# Redesigning a nanobody against an HPt domain

The target is an HPt domain-containing protein from Pseudomonadota.

Target sequence: MGDEKHLSIIRTSYLRDLQIQFQKEVTELIDIYLHDAKRKIANLHKALLDANYANYIGAVRELRLRSVDVGAIQFSYRCLQLEIAVQEMRLEFIKELTSLLESEFVAVQLALEHLKASKSQKGSYLIKEYS

Starting nanobody, numbered sequentially: QVQLVESGGGLVRTGGSLRLSCAASGSNSGFFVFKWYRQAPGLQREWIATIFSDNLPFYASSVEGRFTGSRENEETVYLYLNNLEPEDTAVYYCEVLDILADKNYWGQGTQVTVSS

Folding the sequences together gives this model.
């Protein structure tokens, strides 16, 4: 892609590194991440309803770290923004930013599921080398 | 290793304005969050603004409405200080958070002095 930067939804080199570190199939690592991330997102909603911002920041921090592990770098930036919003007491933005995080997670999930489905296909990883 | 350079401080009269800048170099990630702090003599460092890559800056209540942060590009931010008062006299610091390295870096600070 010429001069335009294309940030991939998933930087797949991170998954390769994770596979080496834990000695697991990439599809298993994706499933573990998605299961855990969905639970953490549900926990964010519960924490927001309960005004439990200590639990909110803990869950979003963990989501950020696990998202870096699987190469979801843009999504992890959104998580950091929410983490900072709580730290800096900008609580008026959290509801809107949580909604943005949810919509961005849909894209992450679709990208990871595509990678699982395309494991036997060559060329599915071409975009990661420009990340 | 990220290096930060703050500039734009100086001496100004009450009611005056200044523009501070913070430029980060030494990283090619573009995933920076910039924060501004200030420290008046004898006081603890006070957070005043956070500037993200999108247009959702956060401000401390003490400066909201008077200070405006903006992002020039992925590596440079400005802080516009308006309607300055003697209580704004402080060393102003920039911090950058590099998400890919999971590290933060601090600048050396730039002095702002507001005379009555």
């Amino acid at each position: 892609m010429g001069d335009e930067k294309h940030l991939s939804i998933i930087r797949t080199s991170y998954l390769r590194d994770l596979q080496i570190q834990f000695q697991k199939e990439v599809t298993e690592l994706i499933d573990i991440y998605l299961h855990d991330a969905k639970r953490k997102i549900a926990n964010l909603h519960k924490a927001l309803l309960d005004a439990n911002y200590a639990n909110y920041i803990g869950a979003v921090r963990e989501l950020r770290l696990r998202s870096v592990d699987v190469g979801a770098i843009q999504f992890s930036y959104r998580c950091l923004q929410l983490e900072i919003a709580v730290q800096e007491m900008r609580l008026e933005f959290i509801k809107e930013l949580t909604s943005l995080l949810e919509s961005e997670f849909v894209a992450v999930q679709l990208a990871l599921e595509h990678l699982k489905a395309s494991k036997s296909q060559k060329g599915s990883y071409l975009i990661k080398e420009y990340s | 290793q990220v290096q930060l350079v703050e500039s734009g401080g100086g001496l100004v009269r009450t009611g005056g304005s200044l523009r501070l800048s913070c430029a980060a170099s030494g990283s090619n990630s573009g995933f920076f969050v910039f924060k501004w702090y200030r420290q008046a003599p004898g006081l603890q460092r006070e957070w005043i603004a956070t500037i993200f890559s999108d247009n959702l800056p956060f401000y401390a209540s003490s400066v909201e409405g008077r200070f405006t942060g903006s992002r020039e590009n992925e590596e440079t931010v400005y802080l516009y200080l308006n309607n300055l008062e003697p209580e704004d006299t402080a060393v102003y610091y920039c911090e950058v958070l590099d998400i890919l390295a999971d590290k933060n870096y601090w600048g050396q600070g730039t002095q702002v002095t507001v005379s009555s």

All structures and outcomes here are computational predictions, untested by experiment.

## 1. S53T

Problem: The binder's S53, in CDR2, rests against target Y77 and hydrogen bonds to it. What does S53T do?

Solution: The candidate is far inferior to the starting design by the score and has no reliable pose. Threonine's extra methyl may crowd a close fit against Y77.

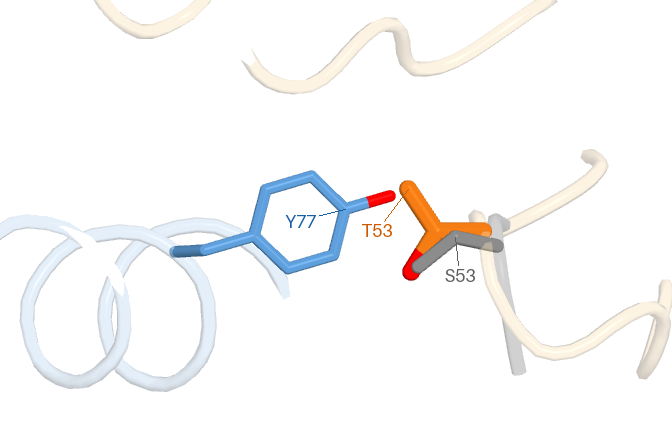
S53T overlaid on the earlier pose near target Y77, with the old side chain gray, the new one orange and the target blue. In every panel, a dashed line is a polar contact in that particular model; a bond that most other predictions lack is treated as absent in the text.

## 2. N55D/L56I/L100I

Problem: In CDR2, N55 has no steady partner and L56 grazes target Q81, F93 and L97. In CDR3, L100 touches target I73. How does N55D/L56I/L100I fare?

Solution: It is about level by the score, so the starting design remains the incumbent. I100 keeps I73, while D55 and I56 make no lasting contact. The binder's F31 and T50 gain target R11 and I84, respectively, without evident net benefit.

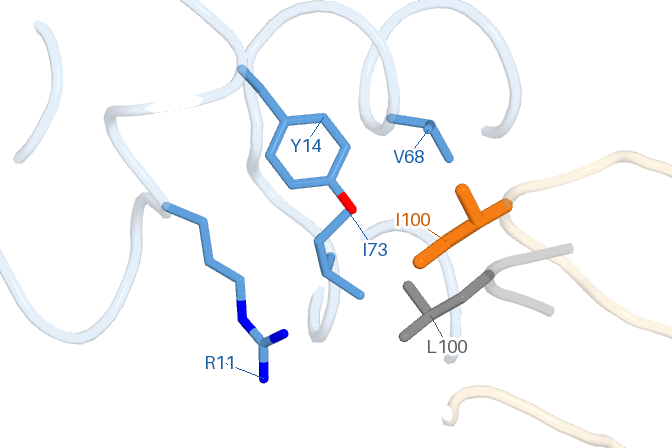
L100I with target R11, Y14, V68 and I73.

## 3. L100G

Problem: What happens when L100G removes the side chain lying against target I73?

Solution: By the score, this candidate is inferior. Its placement is uncertain, but glycine probably sacrifices a hydrophobic contact and loosens CDR3.

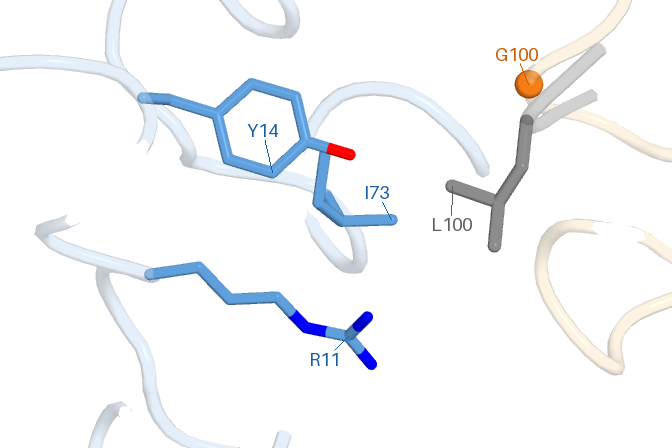
L100G overlaid on the earlier pose near target R11, Y14 and I73.

## 4. F31G/F52Y/D54Y

Problem: F31 in CDR1 covers target I73, Q74 and Y77. In CDR2, F52 touches target Q81 and I84, while D54 forms a salt bridge with target R78 and a hydrogen bond with Q81. What comes of F31G/F52Y/D54Y?

Solution: The result is inferior by the score, with no dependable pose. Losing the F31 ring or the D54 charge could be responsible, though the effects cannot be separated.

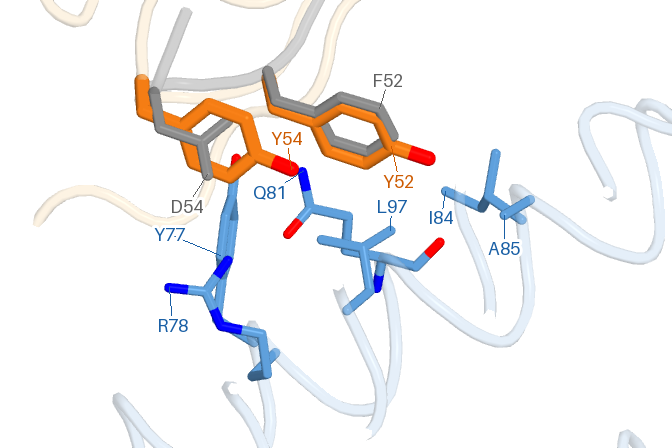
D54Y and F52Y overlaid on the earlier pose near target Y77, R78, Q81 and I84.

## 5. F58M

Problem: F58 in CDR2 nestles among target I84, A85, R90 and F93. How does F58M compare?

Solution: It is far inferior by the score and cannot be placed confidently. Methionine is hydrophobic too, but its flexible chain may fill this patch less well than a flat ring.

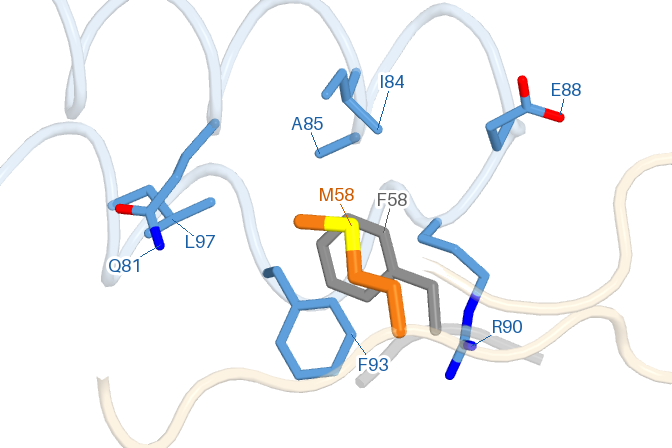
F58M with target I84, A85, R90 and F93.

## 6. I99L

Problem: I99 in CDR3 lies against target S76, Y77 and L80. What does I99L change?

Solution: Far superior by the score, this candidate becomes the incumbent. L99 keeps those partners and adds target R64, while the binder's F31 reaches target R11. Moving the branch one carbon outward probably suits the shape of this helical surface.

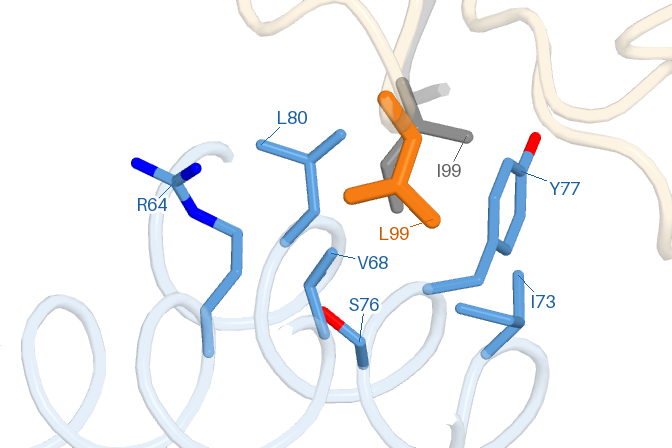
I99L with target R64, S76, Y77 and L80.

## 7. F58Y

Problem: F58Y adds a hydroxyl to the ring touching target I84, A85, R90 and F93. What follows?

Solution: The replacement is far inferior by the score, and no trustworthy pose emerges. The site may lack room or a hydrogen bond partner for the hydroxyl.

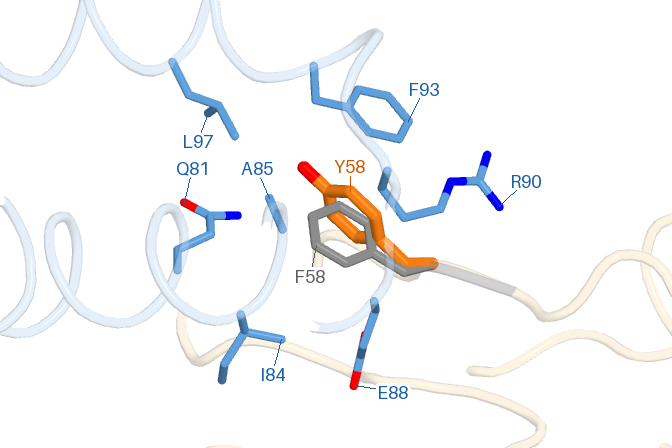
F58Y overlaid on the earlier pose near target I84, A85, R90 and F93.

## 8. G30E/L97I/L100I

Problem: G30 in CDR1 has no steady partner. In CDR3, the binder's L97 grazes target I84, and L100 touches target I73. Where does G30E/L97I/L100I land?

Solution: It is superior by the score, and all three replacements carry forward. E30 forms a salt bridge with target R11, I97 brushes target L80 and I84, and I100 retains I73. Elsewhere, L99 gains target V68 and the binder's K35 loses I84. The new charge pair plausibly helps, but no candidate isolates it.

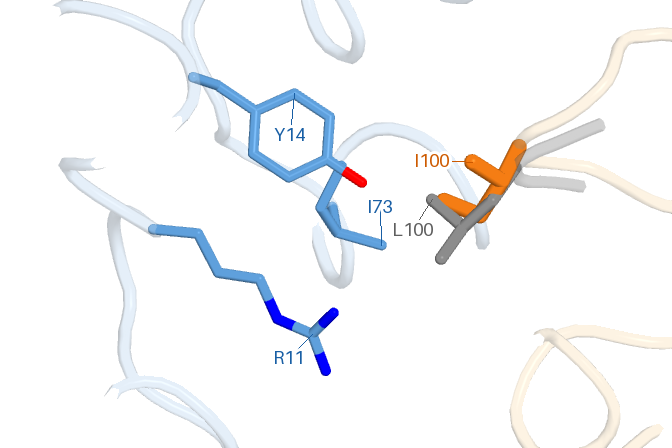
L100I with target R11, Y14 and I73.

## 9. T50I/F52Y/D102V

Problem: T50 in CDR2 hydrogen bonds to target E88, F52 touches target Y77, Q81 and I84, and D102 in CDR3 pairs with target R64. How does T50I/F52Y/D102V do?

Solution: By the score it is far inferior, and its pose is unresolved. Isoleucine and valine side chains cannot supply those polar links, which may explain the drop, although Y52 could contribute.

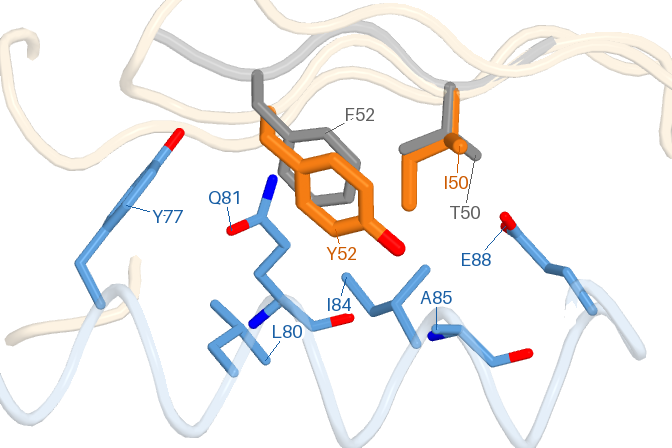
F52Y and T50I overlaid on the earlier pose near target Y77, Q81, I84 and E88.

## 10. F58L

Problem: What if F58L puts a branched side chain where the ring meets target I84, A85, R90 and F93?

Solution: The candidate is inferior by the score. L58 keeps all but I84, which the binder's T50 now touches. T50 and framework W47 both lose their hydrogen bonds to target E88, suggesting that the ring also helps position its neighbours.

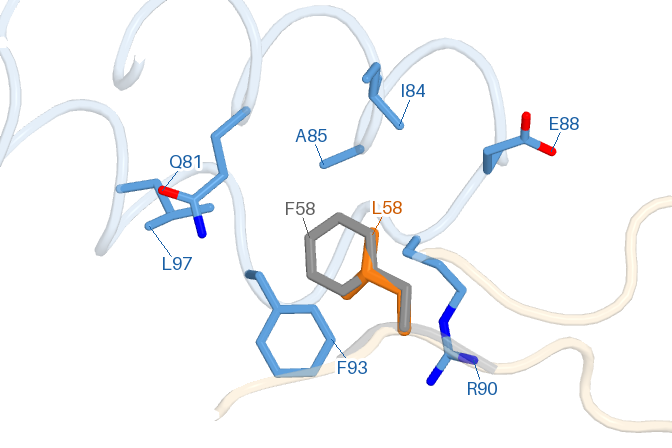
F58L with target I84, A85, E88, R90 and F93.

## 11. P57I/A101R/K103R

Problem: P57 in CDR2 has no steady target contact, and neither do A101 and K103 in CDR3. What is the effect of P57I/A101R/K103R?

Solution: This combination is superior by the score and becomes the incumbent. None of the new residues holds a contact, so the benefit may come indirectly from loop shape. The binder's N28 and S53 gain hydrogen bonds to target R11 and Y77, respectively, and L56 settles against target Q81. Meanwhile, F31 leaves R11, and framework E64 loses its salt bridge to target R90.

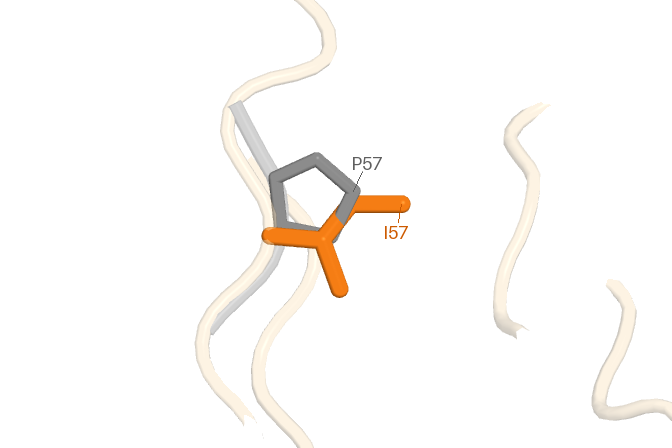
P57I, with no target residue close enough to draw.

## 12. N28T/F31Y/F52Y

Problem: N28 in CDR1 hydrogen bonds to target R11. F31 covers target I73, Q74 and Y77, and F52 meets target Y77, Q81 and I84. How does N28T/F31Y/F52Y compare?

Solution: It is far inferior by the score. T28 loses R11, Y31 hydrogen bonds to Q74, and Y52 trades Y77 for target F93. Despite some new packing from CDR3, the binder's F32, V33 and D54 lose their links to target Y77, L80 and R78, respectively. The added hydroxyls may displace the loops.

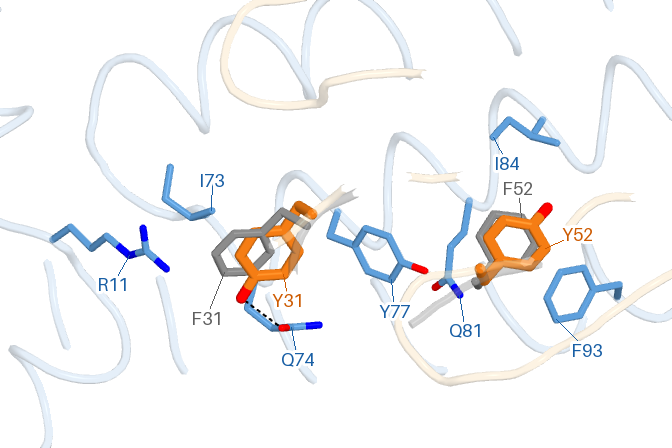
F52Y and F31Y with target I73, Q74, Y77, Q81 and F93.

## 13. F31Y/L56I/F58S

Problem: F31 meets target I73, Q74 and Y77; L56 meets target Q81, F93 and L97; and F58 meets target I84, A85, R90 and F93. What does F31Y/L56I/F58S bring?

Solution: The outcome is far inferior by the score. Y31 keeps its partners, but I56 only skims Q81, and S58 exchanges the ring's packing for a hydrogen bond to target E88. Lost hydrophobic coverage around F93 is a likely cause.

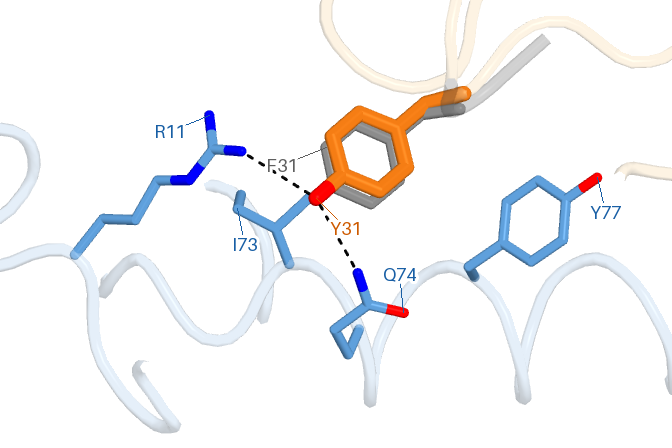
F31Y with target R11, I73, Q74 and Y77.

## 14. F52G

Problem: F52G removes the ring lying against target Y77, Q81 and I84. How does the design respond?

Solution: By the score, it is far inferior. G52 hardly reaches Y77 or Q81. The binder's S53 shifts its hydrogen bonds from Y77 to Q81, and D54 loses Q81, although E64 regains target R90. The ring seems to both fill space and align CDR2.

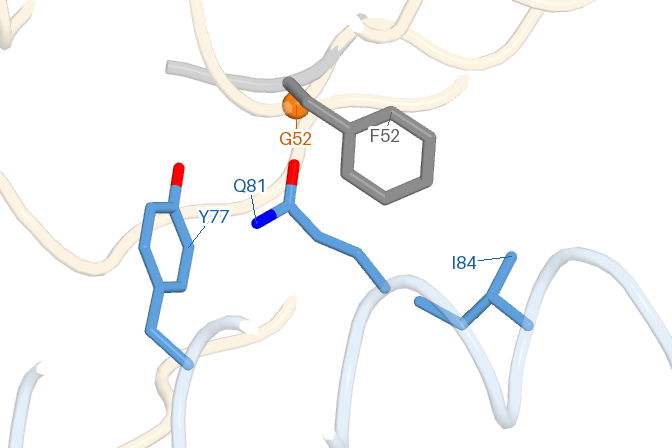
F52G with target Y77, Q81 and I84.

## 15. F31A/D54N/L56M

Problem: F31 covers target I73, Q74 and Y77, D54 links to target R78 and Q81, and L56 touches target Q81, F93 and L97. What happens with F31A/D54N/L56M?

Solution: The candidate is far inferior by the score and adopts a different pose. A31 has no steady partner, N54 makes a backbone hydrogen bond with target D69, and M56 meets target E28 and L29. Removing both a ring and a charge may undermine the original placement.

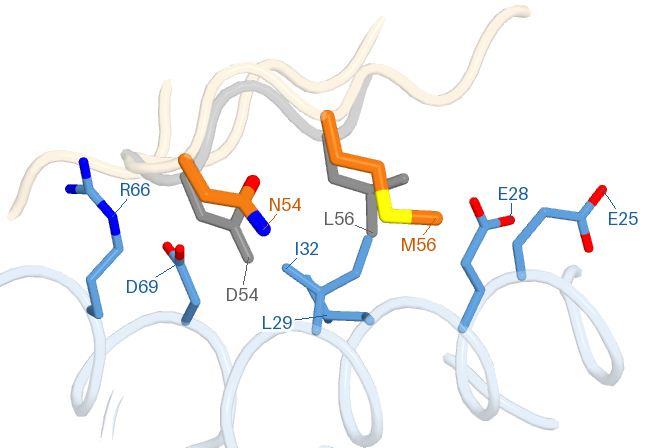
L56M and D54N near target E28, L29 and D69, with the old binder overlaid on the new pose.

## 16. F32Y/T50E/Y59W

Problem: F32 in CDR1 and Y59 in CDR2 make backbone hydrogen bonds with target Y77 and R90, respectively, while T50 hydrogen bonds to target E88. How does F32Y/T50E/Y59W fare?

Solution: Far inferior by the score, it yields no convincing pose. E50 may repel E88, though the larger aromatics could also interfere.

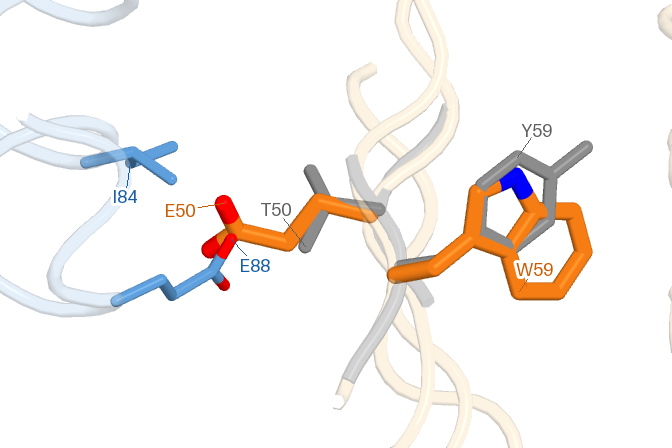
T50E and Y59W overlaid on the earlier pose near target I84 and E88.

## 17. V33F/Y59Q/I97P

Problem: V33 in CDR1 touches target Y77, L80 and I84, Y59 has a backbone hydrogen bond with target R90, and I97 grazes target L80 and I84. What does V33F/Y59Q/I97P do?

Solution: It is far inferior by the score, with uncertain placement. Phenylalanine may overfill the space at 33, and proline may distort CDR3.

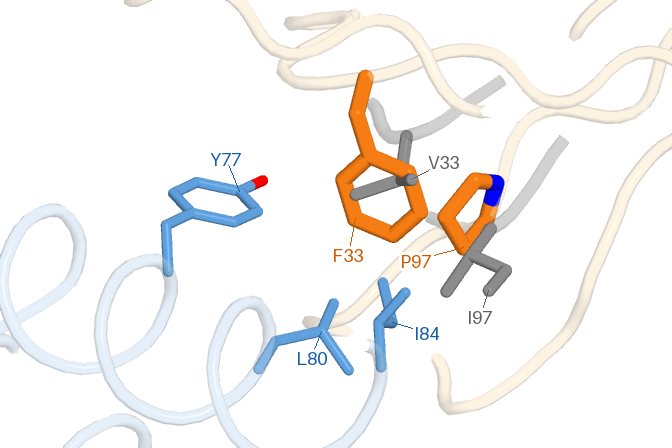
V33F and I97P with target Y77, L80 and I84.

## What this target wants

The best design is candidate 11, which carries G30E/P57I/L97I/I99L/L100I/A101R/K103R. It is far superior to the start by the score, and its interface is confidently predicted.

Final sequence: QVQLVESGGGLVRTGGSLRLSCAASGSNSEFFVFKWYRQAPGLQREWIATIFSDNLIFYASSVEGRFTGSRENEETVYLYLNNLEPEDTAVYYCEVIDLIRDRNYWGQGTQVTVSS

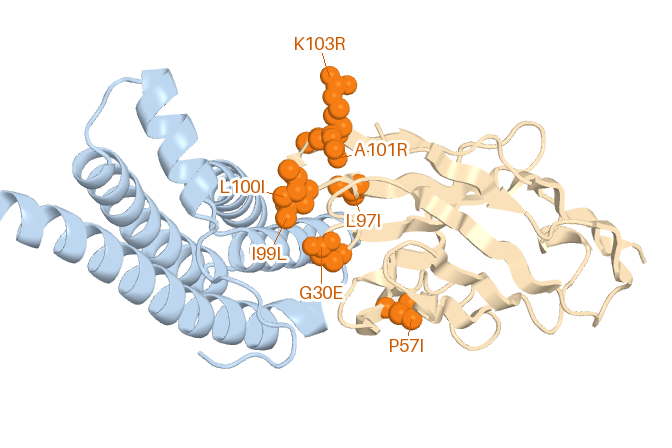
The final complex, with the target pale blue, the binder pale orange and side chains that differ from the start as orange spheres.

The predictions favor closely fitted hydrophobic side chains along the target's helical face from I73 to F93. On the binder, that means leucine at 99, the clearest single gain, phenylalanine at 52 and 58, and leucine or isoleucine at 100. F31, V33 and L56 also look worth keeping, though that evidence comes from combined replacements.

Around this core, the favored design pairs binder E30, D54 and D102 with target R11, R78 and R64, respectively. It meets target E88 with K35, W47 and T50, and keeps a small serine at 53 beside target Y77. The binder's I57, R101 and R103 help as a group, apparently indirectly.

The predictions discourage stripping core side chains to glycine, or even subtly altering S53 or F58. Combinations that put tyrosine at 31 or 52, neutralize D54 or D102, or place an acid at 50 opposite target E88 are also disfavored.